# Shaping a nanobody against an acidic helical surface

A glutamate flanked by two leucines sits on one helix of the target, a winged helix-turn-helix transcriptional regulator from Halobacteria. The binder was a nanobody, numbered here sequentially along its chain rather than by an antibody scheme. All structures and outcomes were computed, and none was confirmed by experiment.

Target sequence: MVSEDVRKLVGRKRTLEILELLSEQGTLNYSEIEDTINSSSETISTALKLLVSHGLVQRIEQSSRNVQYESTESGKRFLDTLEEIERILSD

Starting nanobody: QVQLVESGGGLVQAEGSLRLSCLVSGDVRLGNTMGWYRQAPGKQREFVARIALLLGIKYADSVRGRFTISKDNSKKTLYLQMGSLQPEDTAVYYCRLPWRDTYWGQGTQVTVSS

This is the structural model for those sequences.
Amino acid sequence: MVSEDVRKLVGRKRTLEILELLSEQGTLNYSEIEDTINSSSETISTALKLLVSHGLVQRIEQSSRNVQYESTESGKRFLDTLEEIERILSD
Amino acid sequence: QVQLVESGGGLVQAEGSLRLSCLVSGDVRLGNTMGWYRQAPGKQREFVARIALLLGIKYADSVRGRFTISKDNSKKTLYLQMGSLQPEDTAVYYCRLPWRDTYWGQGTQVTVSS
Repeated sequence: MVSEDVRKLVGRKRTLEILELLSEQGTLNYSEIEDTINSSSETISTALKLLVSHGLVQRIEQSSRNVQYESTESGKRFLDTLEEIERILSD
Repeated sequence: QVQLVESGGGLVQAEGSLRLSCLVSGDVRLGNTMGWYRQAPGKQREFVARIALLLGIKYADSVRGRFTISKDNSKKTLYLQMGSLQPEDTAVYYCRLPWRDTYWGQGTQVTVSS
């Protein structure tokens, strides 16, 4: 059975878009994510917290003024699995 | 050991068309995001087009409306259909796959004569 956490992850478009962006671009700070993802800062912040809490994104605090985000290996695998599911549906 | 091999380049007259192909080989699923970049002599490599699962398709402004990116998962191939070609499009075109590490192809030369 699909867990509620999995349902929240796959059911939130902005969460998946942020994960894809980080996998595509590498390490980004919040402003760089916000410039690309057309959404409120509350939505982006909530999505980042969700991604970090599940280990799909890691938050890198290099200093109090320099916080960056990047996808983890688990995050990249999550996206690869989603793409495989999409291939099944469009086959 | 992922390899990307571009083909389909060549010499074409202005206003002509070409279709570039990028064959992905190795033990990898065709990635969520793939793209085309180009490099003219003496210039930096520049973005042309990208196709992504969720973020969708993006084109550089200079090619919007003239180029179409697509992919065929069954053939593990990325395409770039180039129309209304101009001499400014002359460059080596590279395929990119940012899967785990970023992979680049060897490039294929496109030359557009006036």

Each round mutated the best design so far, called the parent sequence. The starting nanobody could not be placed reliably on the target.

## Positions across the three binding loops

Round 1 introduced L54M and L55H in CDR2, replacing two binder leucines whose partners were unknown. When both were introduced, the predicted verdict for binding was impairment. The variant also lacked a dependable pose, so no contact explained the loss.

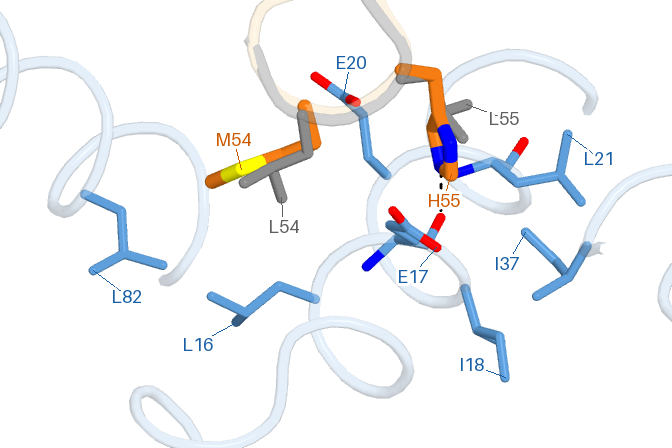
Binder mutations L54M and L55H near target Leu16, Glu17, Glu20 and Leu21, with old side chains gray, new ones orange and target residues blue. Here and below, any dashes link polar atoms that lie close in one sampled model; only those that persist from model to model count as bonds in the text.

Round 2 made W99Y, exchanging an unplaced CDR3 tryptophan for a smaller aromatic. Predicted affinity stayed about the same. The pose remained uncertain, and the parent sequence was kept.

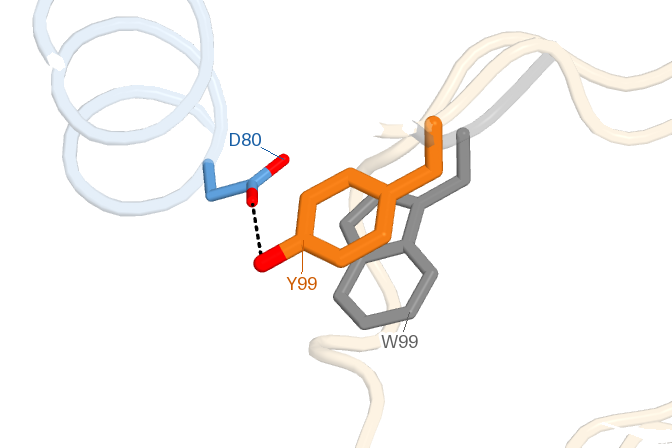
Binder mutation W99Y near target Asp80.

Round 3 combined G31D in CDR1 with L55F in CDR2, neither at a position with known contacts. The calculations indicated that the pair disfavored complex formation. Aspartate might be unwelcome on an acidic target, but no reliable structure supported that idea.

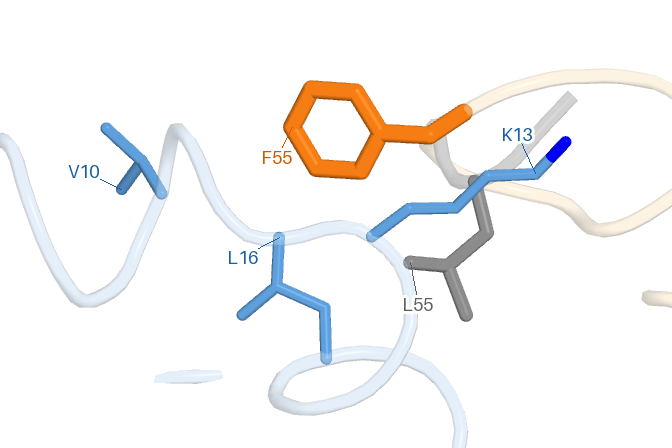
Binder mutation L55F near target Val10, Lys13 and Leu16, with the parent laid onto the variant's pose.

Round 4 applied R96N and P98L, removing a charge and a rigid proline from the unplaced CDR3. Modelled binding came out weaker than for the parent sequence. The cause could not be traced.

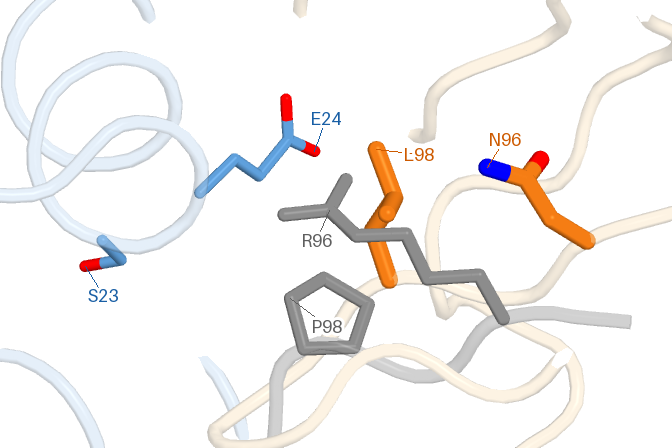
Binder mutations R96N and P98L near target Ser23 and Glu24.

Round 5 put polar side chains into CDR2 and CDR3 with L55N and P98T, again without known partners. Carrying these, the binder formed a weaker predicted interaction. Its position was still unresolved.

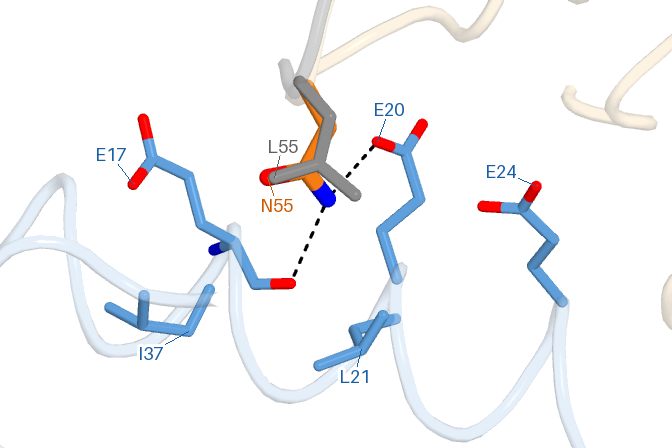
Binder mutation L55N near target Glu17, Glu20 and Leu21.

Round 6 paired L30D in CDR1 with R100W in CDR3, where contacts were likewise undefined. This binder was expected to grip the target less well. Both mutations made it more negative, a possible but unproven liability.

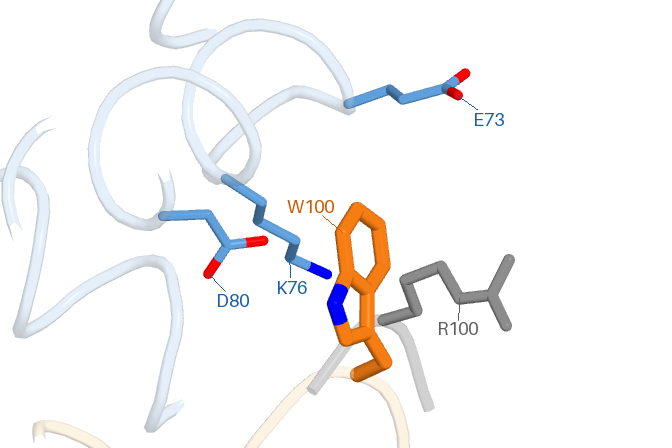
Binder mutation R100W near target Glu73, Lys76 and Asp80.

Round 7 shortened two unplaced CDR1 side chains through L30V and N32S. The computed verdict was impaired binding, with no trustworthy pose to show why.

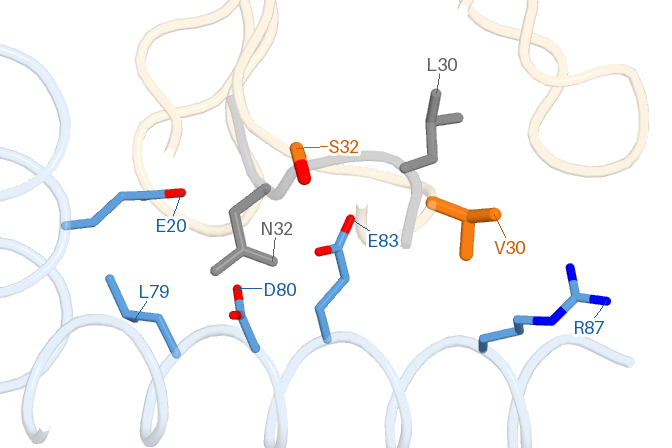
Binder mutations L30V and N32S near target Leu79, Asp80, Glu83 and Arg87.

Round 8 replaced two leucines of unknown role, with L30M in CDR1 and L53T in CDR2. Predicted affinity went down. No interface emerged, and the starting design remained the parent sequence.

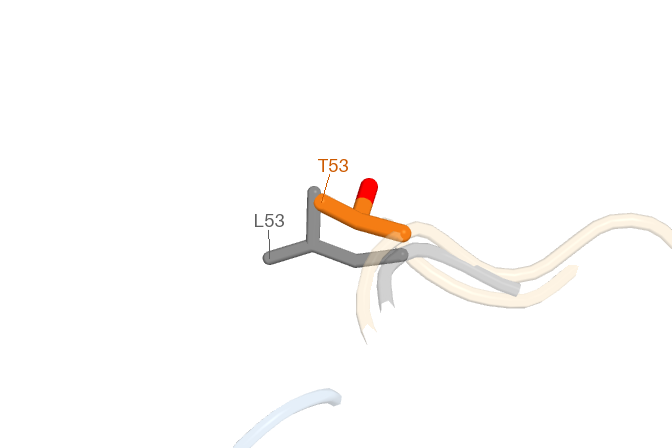
Binder mutation L53T, with the parent laid onto the variant's pose and no target residue near enough to draw.

## CDR2 and the target's helices

Round 9 made L54Y, replacing a CDR2 leucine that had no established contacts. The calculations indicated that it favored complex formation, and the variant became the parent sequence.

A credible pose now appeared. Binder Tyr54 lay against target Leu16, Glu17, Glu20, Leu79 and Leu82, bridging two helical segments. It made a backbone hydrogen bond with target Glu20 and a further hydrogen bond to Glu86. Tyrosine probably suited this spot because its ring could cover the leucines while its hydroxyl tolerated the acidic rim.

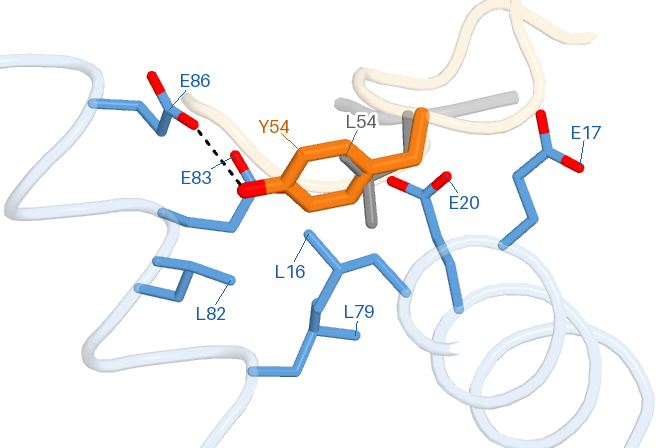
Binder mutation L54Y among target Leu16, Glu17, Glu20, Leu79, Leu82 and Glu86.

Round 10 combined L55F with P98G. Binder Leu55 had rested against target Glu17, Glu20 and Leu21, with a backbone hydrogen bond to Glu20, while binder Pro98 only grazed target Ser23 and Glu24. Modelled binding came out weaker than for the parent sequence, and the pose became uncertain. Phenylalanine may have fitted poorly, or glycine may have loosened CDR3; the pair did not distinguish these possibilities.

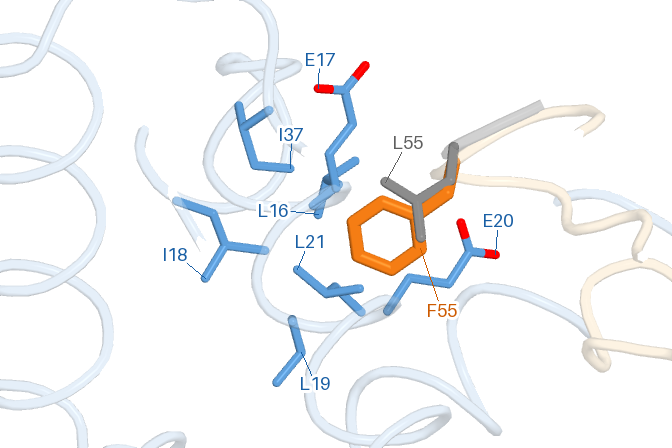
Binder mutation L55F near target Glu17, Glu20 and Leu21, with the variant laid onto the parent's pose.

## CDR1 and the acidic rim

Round 11 introduced T33L in CDR1 and R100K in CDR3. Binder Thr33 had touched target Glu24, and binder Arg100 had formed a salt bridge with target Glu73. The variant's predicted interaction roughly matched that of the parent sequence, which was retained.

Binder Leu33 reached target Glu20 and Ser23 as well as Glu24, whereas binder Lys100 merely brushed target Glu73 and Lys76. Binder Arg29 gained a salt bridge with target Asp80, and binder Asn32 a backbone hydrogen bond with target Glu83. These gains may have offset the lost salt bridge.

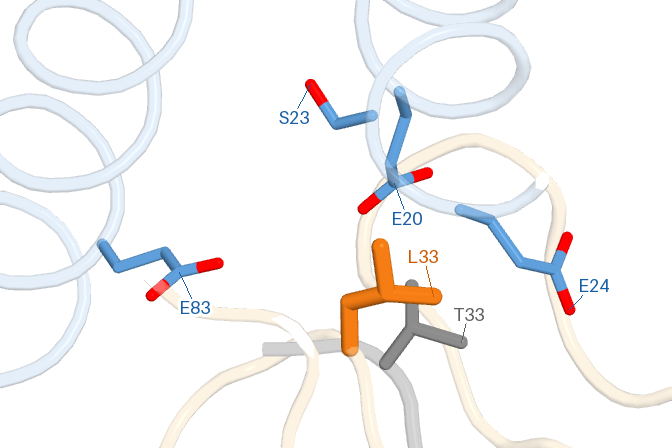
Binder mutation T33L near target Glu20, Ser23 and Glu24.

Round 12 made N32Y and T33V in CDR1, where Asn32 had contacted target Glu83 and Thr33 target Glu24. This binder was predicted to grip the target better, and it became the parent sequence.

Binder Tyr32 spread across target Ser23, Leu79, Asp80 and Glu83, while binder Val33 kept the contact with target Glu24. The broader aromatic footprint was a plausible explanation, although neither mutation was tested alone.

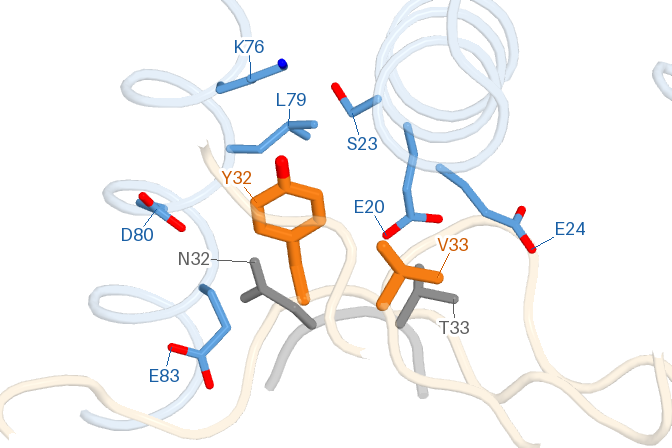
Binder mutations N32Y and T33V near target Ser23, Glu24, Leu79, Asp80 and Glu83.

## The surface around target Glu20

Round 13 applied Y54K and L55A. Binder Tyr54 and Leu55 had together covered target Leu16, Glu17, Glu20, Leu21, Leu79 and Leu82, and each made a backbone hydrogen bond with Glu20. The predicted verdict was a large impairment of binding. No reliable pose survived, probably because lysine and alanine could not replace the lost nonpolar surface.

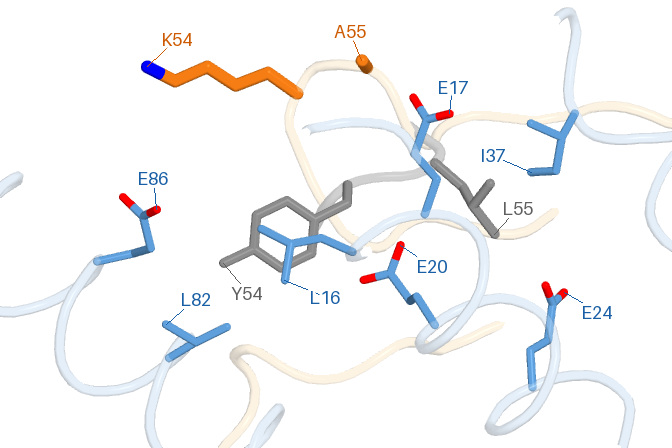
Binder mutations Y54K and L55A near target Leu16, Glu17, Glu20 and Leu82, with the variant laid onto the parent's pose.

Round 14 paired Y54K with R96Y. Binder Tyr54 had occupied the same leucine patch, and binder Arg96 had hydrogen-bonded to the backbone of target Glu24. Predicted affinity went down sharply, and the pose was again lost. The shared Y54K suggested that a positive charge could not substitute for the ring despite the nearby glutamates, though its companion mutations may have contributed in both rounds.

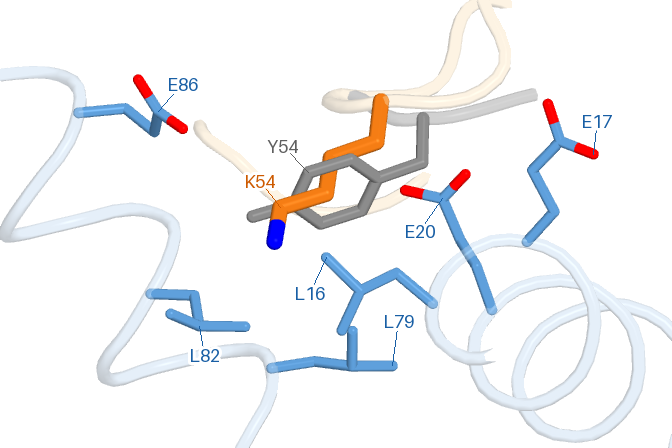
Binder mutation Y54K near target Leu16, Glu20, Leu79 and Leu82, with the variant laid onto the parent's pose.

## CDR3 at the edge of the site

Round 15 made R100G alone, removing the binder side chain that lay against target Glu73 and formed a salt bridge with it. The calculations indicated that this disfavored complex formation, so the parent sequence stood.

Binder Gly100 made a backbone hydrogen bond with target Lys76, which binder Tyr32 now also touched. Binder Arg29 and Lys71 gained salt bridges with target Asp80 and Glu83, respectively, and Arg29 no longer lay close to the like charge of target Arg87. These gains apparently did not compensate for the missing arginine.

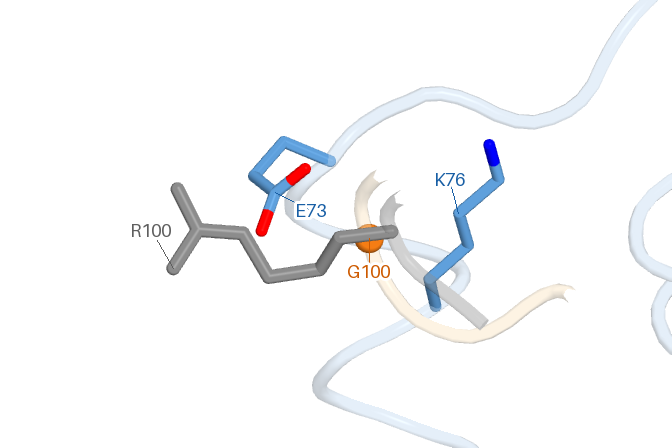
Binder mutation R100G near target Glu73 and Lys76.

Round 16 combined P98I with R100G. Binder Pro98 had rested on target Glu24, and binder Arg100 had paired with target Glu73. Modelled binding came out stronger than for the parent sequence, and both mutations were kept.

Binder Ile98 still touched target Glu24, while binder Gly100 made a backbone hydrogen bond with target Asp80. Binder Val33 gained contact with target Glu20 as binder Ala52 lost it, and binder Trp99 gave up its hydrogen bond to target Asp80. Since R100G alone had been unfavorable, P98I made the difference in this background, perhaps by letting the loop settle differently. P98I alone was not tested.

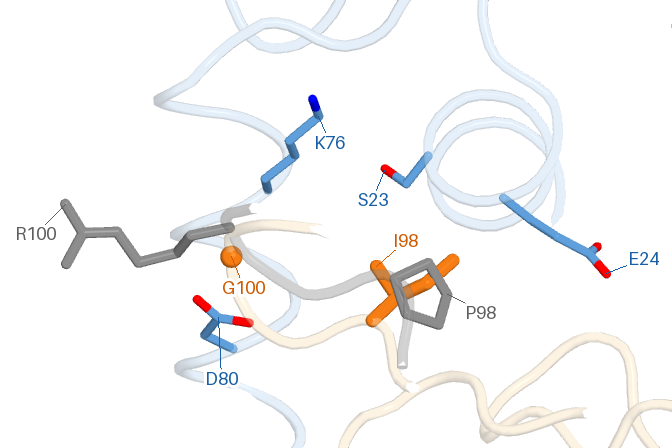
Binder mutations P98I and R100G near target Ser23, Glu24, Lys76 and Asp80, with the parent laid onto the variant's pose.

## The assembled interface

The best design carried N32Y, T33V, L54Y, P98I and R100G. Its predicted binding was far better than that of the starting nanobody, although the modelled interface was only moderately confident.

Final nanobody: QVQLVESGGGLVQAEGSLRLSCLVSGDVRLGYVMGWYRQAPGKQREFVARIALYLGIKYADSVRGRFTISKDNSKKTLYLQMGSLQPEDTAVYYCRLIWGDTYWGQGTQVTVSS

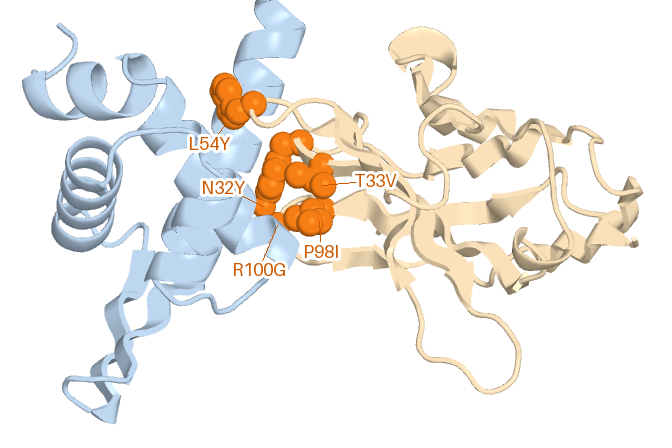
The final complex, with the target pale blue, the binder pale orange and the mutated side chains as orange spheres.

The predictions favored covering the nonpolar surface among this target's acidic residues. Binder position 54 called for tyrosine against target Leu16, Leu79 and Leu82, with leucine at 55 beside target Leu21. Binder residues 53 to 55 all made backbone hydrogen bonds with target Glu20. In CDR1, the favored pair was Tyr32, reaching target Leu79, and a compact Val33.

At the rim, binder Arg50 formed a salt bridge with target Glu24, and binder Arg96 bonded to that residue's backbone. In CDR3, Ile98 with Gly100 was favored, placing the loop against target Glu24 and Asp80.

The predictions argued against lysine at binder position 54 and against glycine at 100 while Pro98 remained. Every replacement of binder Leu55 also accompanied weaker predicted binding, although always alongside another mutation.